# Side-chain changes in a nanobody designed against a VapC family toxin

Target, a type II toxin-antitoxin system VapC family toxin from a Bacillota bacterium: MVAVKVIDANIILRFLTNDLPEQANQAASLLQKLEEGMERAWLPDLFLTDIIWVLEGYYQQPRTQIREWITTILSLPGLEFSNKEIALTALDLYVENKIDWSDAFTASQMLAGGIKEIISFDQHFDRVKGVTRIEP

Starting binder, a 119-residue nanobody (VHH): EVQLVESGGGVVQPGGSLRLSCAASGSIFSFPIMAWYRQAPGKQRELVALIRGGGSTNSADSVKGRFTISRVNAKDTVYLQMNSLRPEDTALYYCYMFQVRGLRQLEYWGQGTLVTVSS

Predicted complex (target, then binder):
């Protein structure tokens, strides 16, 4: 049984961007091992949020491309994440409903957990089917 | 797939300027990272400048202050403005694109455009 290690956001970012080609190649090698099941890596929720935020803001990537990349990363057999189905649903809300990632992830958690109401001033939650926004 | 077509190379005197262009076409998934590399006779290919989808750039120390990379996303065109050219800038200049599909890192190279700095 291979021991689980944490994977930092910058590993994924180096792989996707090639800003530092040597590190991009090292990251690609690690991801290949995760695909083959030869390594195990846990991606924390906050690091996924960092990755998406940097890709959208700093790298100006379209949300559809971000969804494709993150879906591929989450599909790796050696990659562990708190709840991959919640993240995949959140990616769809993020892209299709044009809701910021943190809000999309929260909305996905609500849907999965049967929590229907959110107290919020943010009208973007009105875009989520199955979520009812109430103001205080 | 992706095709990169460079233009703008030529012969110029020291201190002169040139502007290189690279037009990209094909399966471009988003705003990929694009770059200029160069290779002088007898030397290894080296990065000159890169530009990211958001417009941020990096340049080699040897060209900072003299070369500027820029991008027109609507045309998928990247430019390299080269000022204060020196004989050591003489090289074949390559357009480069990097993008990722699935787990594949995809690299694309143009055929290159020659820059010669001499009297």
């Amino acid at each position: 049984m291979v021991a689980v290690k944490v994977i930092d956001a910058n590993i994924i970012l180096r792989f996707l961007t090639n800003d530092l080609p040597e590190q991009a190649n090292q990251a690609a090698s690690l991801l290949q091992k995760l695909e083959e099941g030869m390594e195990r890596a846990w991606l924390p929720d906050l690091f996924l949020t960092d990755i998406i935020w940097v890709l959208e803001g700093y790298y100006q990537q379209p949300r559809t491309q971000i969804r494709e990349w993150i879906t591929t990363i989450l599909s790796l057999p050696g990659l562990e994440f708190s709840n991959k189905e919640i993240a995949l649903t959140a990616l769809d809300l993020y892209v299709e409903n044009k809701i910021d990632w943190s809000d999309a992830f929260t909305a996905s958690q609500m849907l999965a957990g049967g929590i229907k109401e959110i107290i919020s001033f943010d009208q973007h939650f009105d875009r989520v089917k199955g979520v009812t926004r109430i103001e205080p | 797939e992706v095709q990169l077509v460079e233009s703008g190379g030529g012969v110029v005197q020291p201190g002169g300027s040139l502007r290189l262009s690279c037009a990209a076409s094909g399966s471009i998934f988003s705003f990929p990272i694009m770059a200029w590399y160069r290779q002088a006779p007898g030397k290894q290919r080296e990065l000159v400048a890169l530009i990211r989808g958001g417009g941020s750039t990096n340049s080699a120390d040897s060209v900072k202050g003299r070369f500027t990379i820029s991008r027109v996303n609507a045309k998928d065109t990247v430019y390299l403005q080269m000022n204060s050219l020196r004989p050591e800038d003489t090289a074949l200049y390559y357009c480069y694109m990097f993008q990722v599909r699935g787990l594949r890192q995809l690299e694309y190279w143009g055929q290159g455009t020659l820059v010669t700095v001499s009297s």

The site is largely helical, with adjoining loops, and draws on target segments F15 to E35 and Y58 to L76. Numbering runs sequentially along each chain, not by an antibody scheme. All structures and outcomes come from computation, not experiment. Each step changes the template, meaning the best binder so far.

## 1. R52E

Binder R52, in CDR2, forms a salt bridge with target D19 and lies against target Y58 and Y59. With R52E, the binder is predicted to hold the target less firmly. E52 still meets Y59, but its negative charge probably repels D19, and binder S56 loses its hydrogen bond to Y58.

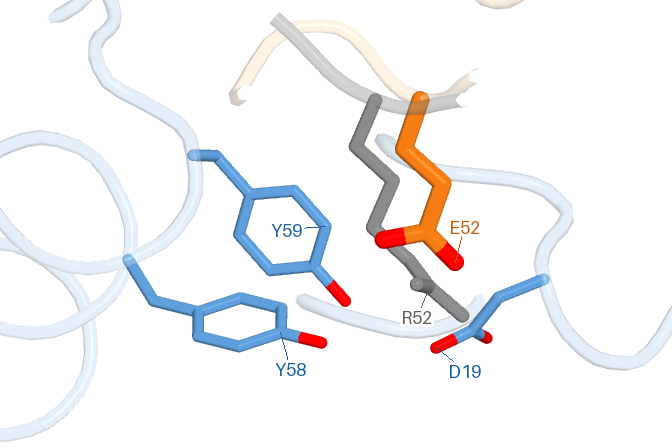
R52E beside target D19, Y58 and Y59, with the old side chain gray, the new one orange and target residues blue. Throughout, dashed lines are the polar contacts of just the one model drawn; the description keeps to bonds found in a majority of the models.

## 2. R52T

R52T replaces the same salt-bridging arginine with a short, neutral residue. Predicted affinity worsens sharply. T52 retains only the contact with target Y59. Since it fares worse than glutamate, reach or shape probably matters alongside charge.

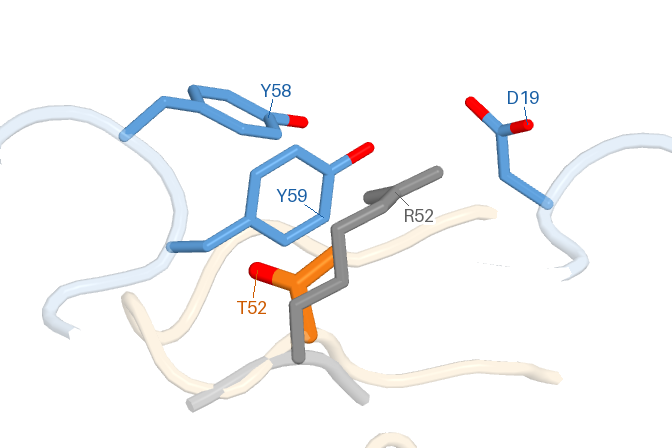
R52T with target D19, Y58 and Y59.

## 3. G102N

Binder G102, in CDR3, grazes target F15 and T72. The G102N variant is predicted to bind about as well as the template and is not adopted. N102 only brushes target E68, while binder L103 trades target L31 and E35 for F15 and I73, perhaps an even exchange.

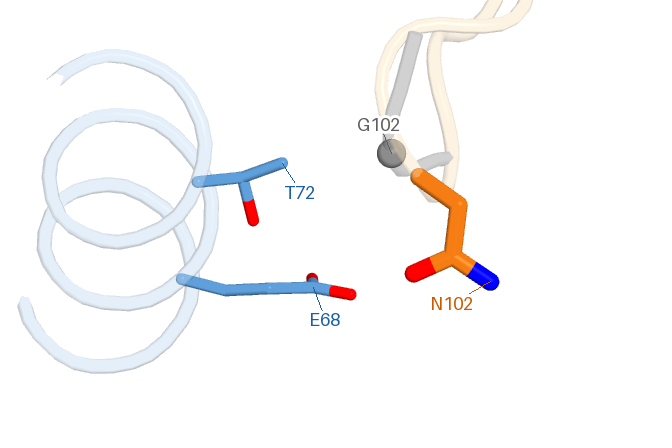
G102N with target E68 and T72.

## 4. Y96H+F98L

In CDR3, Y96 hydrogen-bonds to target N18, and F98 rests on target T17 and N18. Compared with the template, Y96H+F98L produces much looser predicted binding. No reliable bound arrangement emerges, and this step alone cannot apportion the loss.

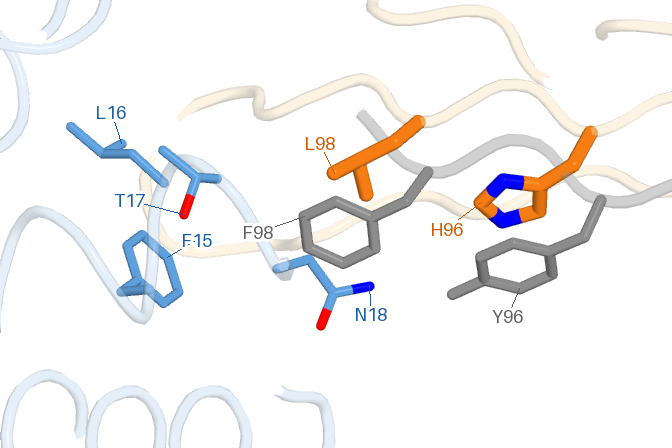
Y96H+F98L with target F15, L16, T17 and N18.

## 5. F98L

Here only binder F98, against target T17 and N18, is replaced. With F98L, the binder is predicted to hold the target far less firmly. The complex again cannot be modelled with confidence, so F98L suffices for such a loss, although the structural cause is unclear.

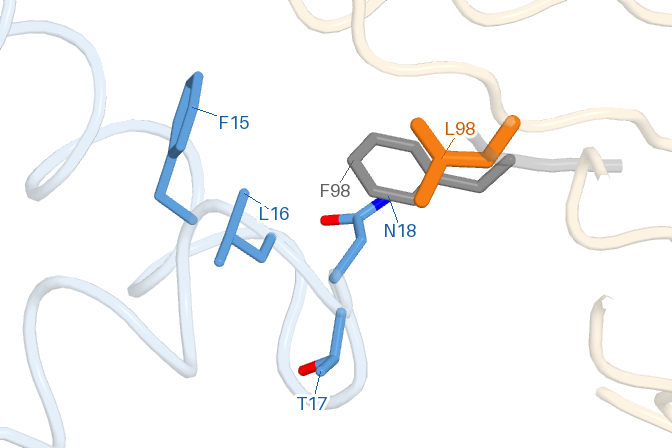
F98L with target F15, L16, T17 and N18.

## 6. I33T

I33T alters a CDR1 residue lying against target T17. Predicted affinity improves, and this variant becomes the template. T33 only skims T17, so the contacts do not explain the gain. A smaller, polar residue may better suit the polar target stretch from T17 to D19.

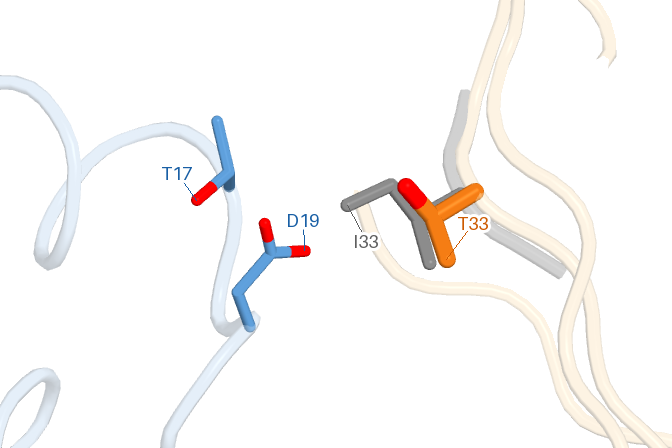
I33T with target T17 and D19.

## 7. G53Y

Binder G53, in CDR2, lightly contacts target Y59, Q60 and Q61. The G53Y variant is predicted to be a much weaker binder than the template. Y53 merely grazes Q60. The backbone hydrogen bond from binder G54 to target Y59 disappears, as do binder S56's contact with target Y58 and binder R101's salt bridge with target E68. The loop may need glycine's small size or flexibility.

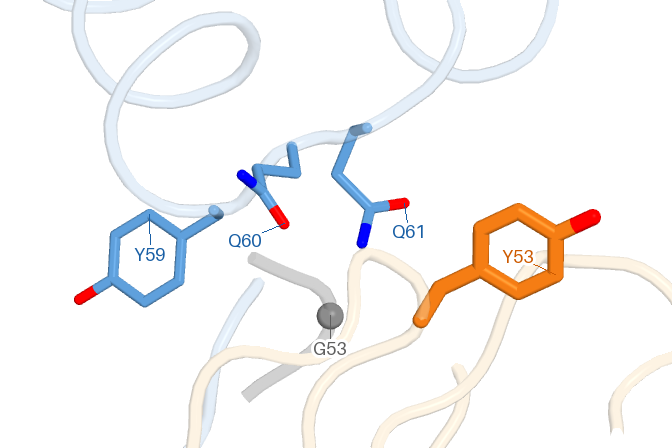
G53Y with target Y59, Q60 and Q61.

## 8. F98L

The ring resting on target T17 and N18 is replaced again, now with T33 in the binder. F98L produces much looser predicted binding than the template. No dependable pose is found, so T33 does not rescue this change.

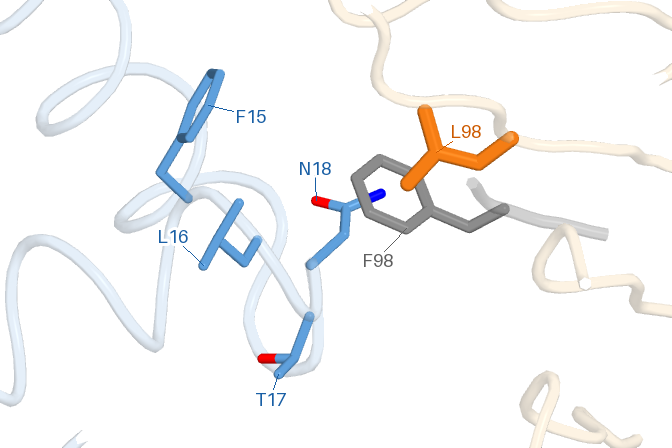
F98L with target F15, L16, T17 and N18.

## 9. Y96Q

Binder Y96 makes a hydrogen bond to target N18. With Y96Q, the binder is expected to hold the target about as firmly, and the template is retained. Q96 scarcely reaches N18, suggesting that this bond contributes little.

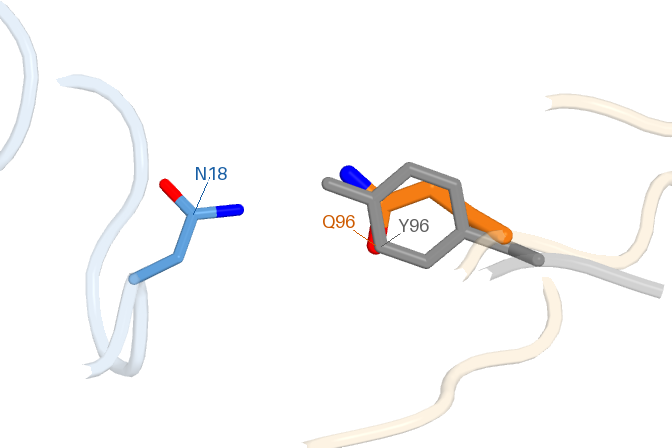
Y96Q with target N18.

## 10. Q105Y

Q105Y replaces a CDR3 glutamine that lies against target F15 and hydrogen-bonds to the target backbone at F15 and A24. Predicted affinity falls steeply. The binder's placement becomes uncertain; plausibly, a bulky ring cannot fit where the slender amide reaches the backbone.

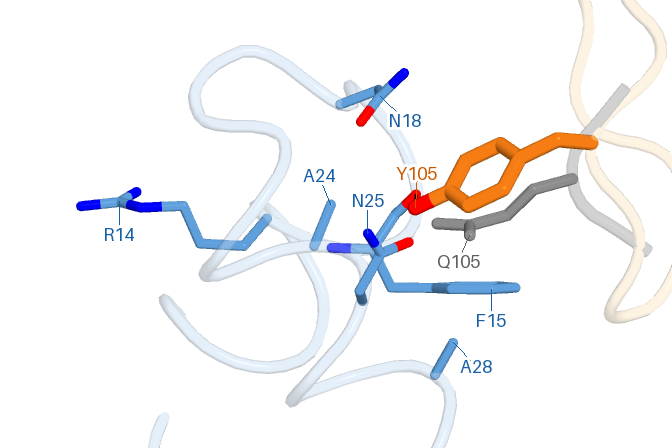
Q105Y with target R14, F15, N18, A24, N25 and A28.

## 11. R52N+F98V

In the template, R52 pairs with target D19, contacts target Y58 and Y59, and hydrogen-bonds to Y58. Binder F98 covers target T17 and N18. The R52N+F98V variant is predicted to be a stronger binder, and both changes are carried forward.

N52 hydrogen-bonds to D19 and sits against D19 and Y59, while V98 keeps the N18 contact. Binder T33 gains a hydrogen bond to the T17 backbone and contact with N18, and binder L50 meets D19. In exchange, binder S56 loses contact with Y58, and binder Y96 and Q105 lose their bonds to target N18 and the target F15 backbone, respectively. The smaller pair may let the target's T17 to D19 stretch settle closer, but neither change can be credited alone.

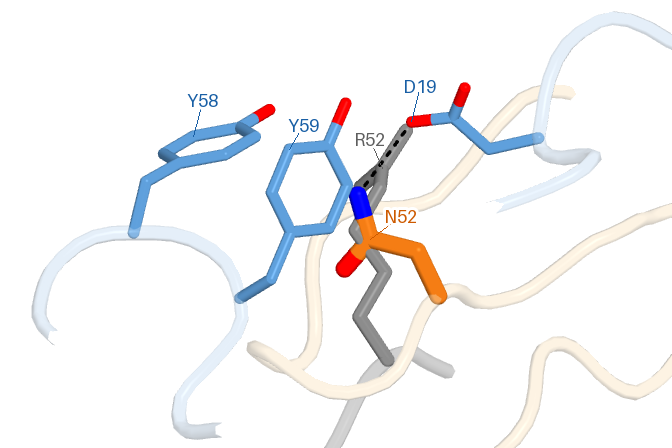
R52N with target D19, Y58 and Y59.

## 12. T33A

Binder T33 now bonds to the backbone of target T17 and touches target N18. Relative to the template, T33A produces much looser predicted binding. A33 still touches N18 but lacks the bonding hydroxyl, the likely cause. Binder L103 also loses its packing with target F15, and binder Q105 with N18.

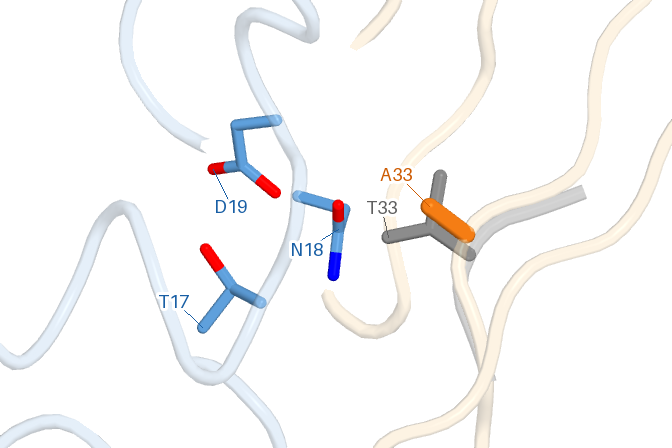
T33A with target T17, N18 and D19.

## 13. S30I

Binder S30, in CDR1, sits against target Q65 and W69. With S30I, the modelled hold on the target is essentially unchanged, and serine stays. I30 has the same partners, suggesting a tolerant position. Gains elsewhere, including a hydrogen bond from binder N52 to target Y58, may be offset by lost packing between binder Q105 and target N18.

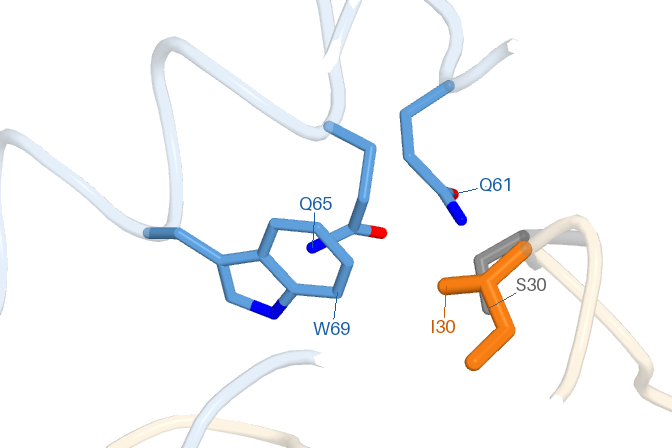
S30I with target Q61, Q65 and W69.

## 14. L103F

L103F enlarges a CDR3 residue nestled among target F15, L31, E35, T72 and L76. Computed affinity worsens. F103 keeps E35, T72 and L76 but loses F15 and L31, suggesting that the ring fits this mostly hydrophobic pocket less well than leucine.

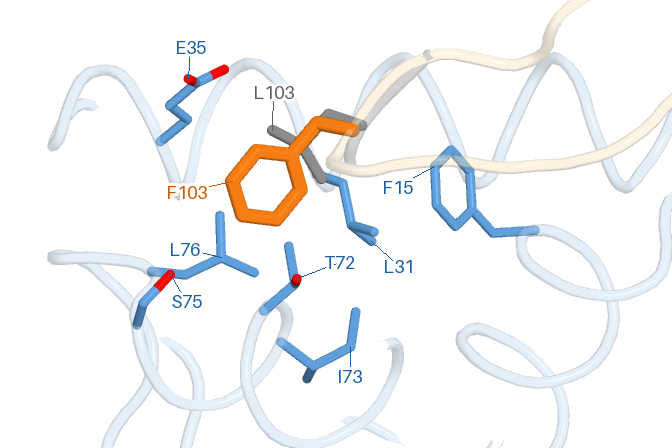
L103F with target F15, L31, E35, T72, I73, S75 and L76.

## 15. G102D+L103R

Binder G102 skims target F15 and T72, beside the pocket that binder L103 fills. The G102D+L103R variant is predicted to be a far weaker binder than the template. It yields no trustworthy pose. Charge in the pocket or the loss of a flexible glycine could be responsible, but the effects are not separated.

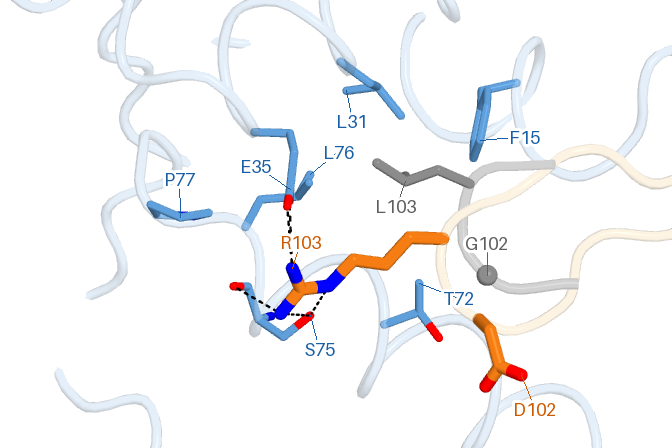
G102D+L103R with target F15, L31, E35, T72, S75, L76 and P77.

## 16. N52K

Binder N52 hydrogen-bonds to target D19 and touches target Y59. Against the template, N52K produces much looser predicted binding. K52 touches both but forms neither a hydrogen bond nor a salt bridge with D19. Other losses include binder Q105's hydrogen bond to target N18. A well-placed polar group seems to matter more than positive charge alone.

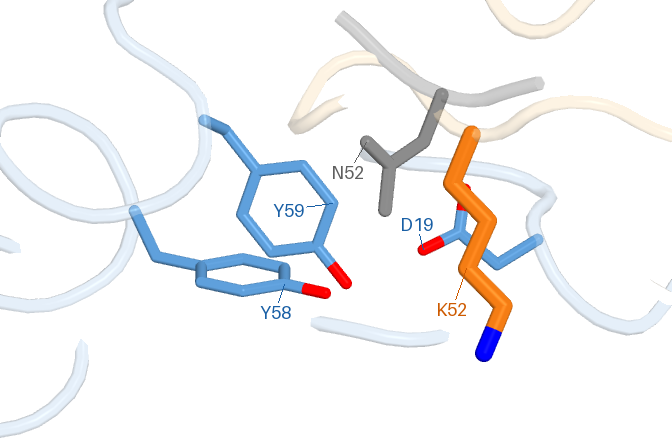
N52K with target D19, Y58 and Y59.

## 17. F29L+L103Y

Binder F29, in CDR1, brushes target P62 and Q65, while binder L103 occupies its pocket. With F29L+L103Y, the binder is predicted to hold the target far less firmly. L29 grazes target Q61 and P62, and Y103, like F103, misses target F15 and L31. Binder P32 gains contacts, but binder F31 loses its backbone hydrogen bond to Q61. Poor pocket fit and a shifted CDR1 may both contribute.

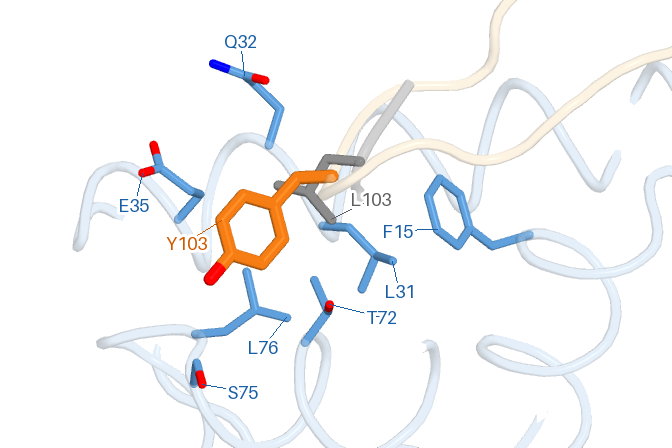
L103Y with target F15, L31, Q32, E35, T72, S75 and L76.

## 18. F31V

F31V shrinks a CDR1 residue that leans on target Q60 and bonds through its backbone to target Q61. Predicted affinity improves, and the change is kept. V31 preserves the backbone bond but loses the packing with Q60, and binder L103 loses that with target T72. The contacts do not account for the gain, though the ring appears dispensable.

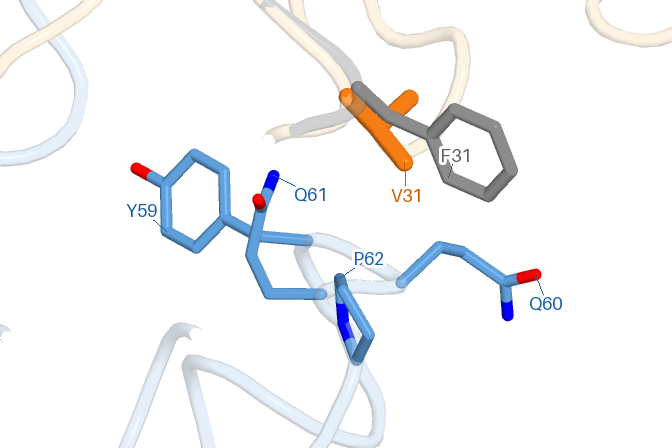
F31V with target Y59, Q60, Q61 and P62.

## The resulting design and what the target favors

The best design carries F31V+I33T+R52N+F98V and is predicted to bind far better than the starting nanobody, with a confidently modelled interface.

Final sequence: EVQLVESGGGVVQPGGSLRLSCAASGSIFSVPTMAWYRQAPGKQRELVALINGGGSTNSADSVKGRFTISRVNAKDTVYLQMNSLRPEDTALYYCYMVQVRGLRQLEYWGQGTLVTVSS

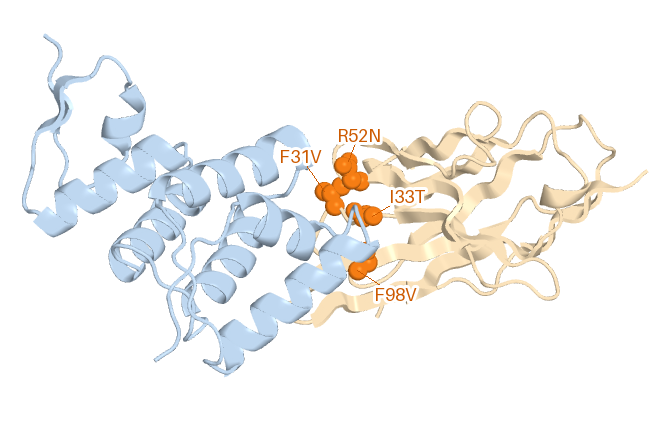
The final complex, with the target pale blue, the binder pale orange and side chains that differ from the start as orange spheres.

The predictions favor compact hydrogen-bonding residues facing target T17 to D19: threonine at binder position 33 for the T17 backbone, and asparagine at 52 for D19, together with valine at 98. In CDR3, they favor leucine at 103 for the pocket around target F15, L31 and L76, and glutamine at 105 beside target F15 and N18. Binder V100, against target F15, L16 and W69, and binder R101, paired with target E68, also form part of the interface, but alternatives are untested.

Binder position 31 bonds through its backbone and does better with valine than phenylalanine, while S30I, Y96Q and G102N make little difference. The predictions disfavor aromatic rings at binder position 103, tyrosine at 53 or 105, leucine at 98, alanine at 33, and glutamate, threonine or lysine at 52.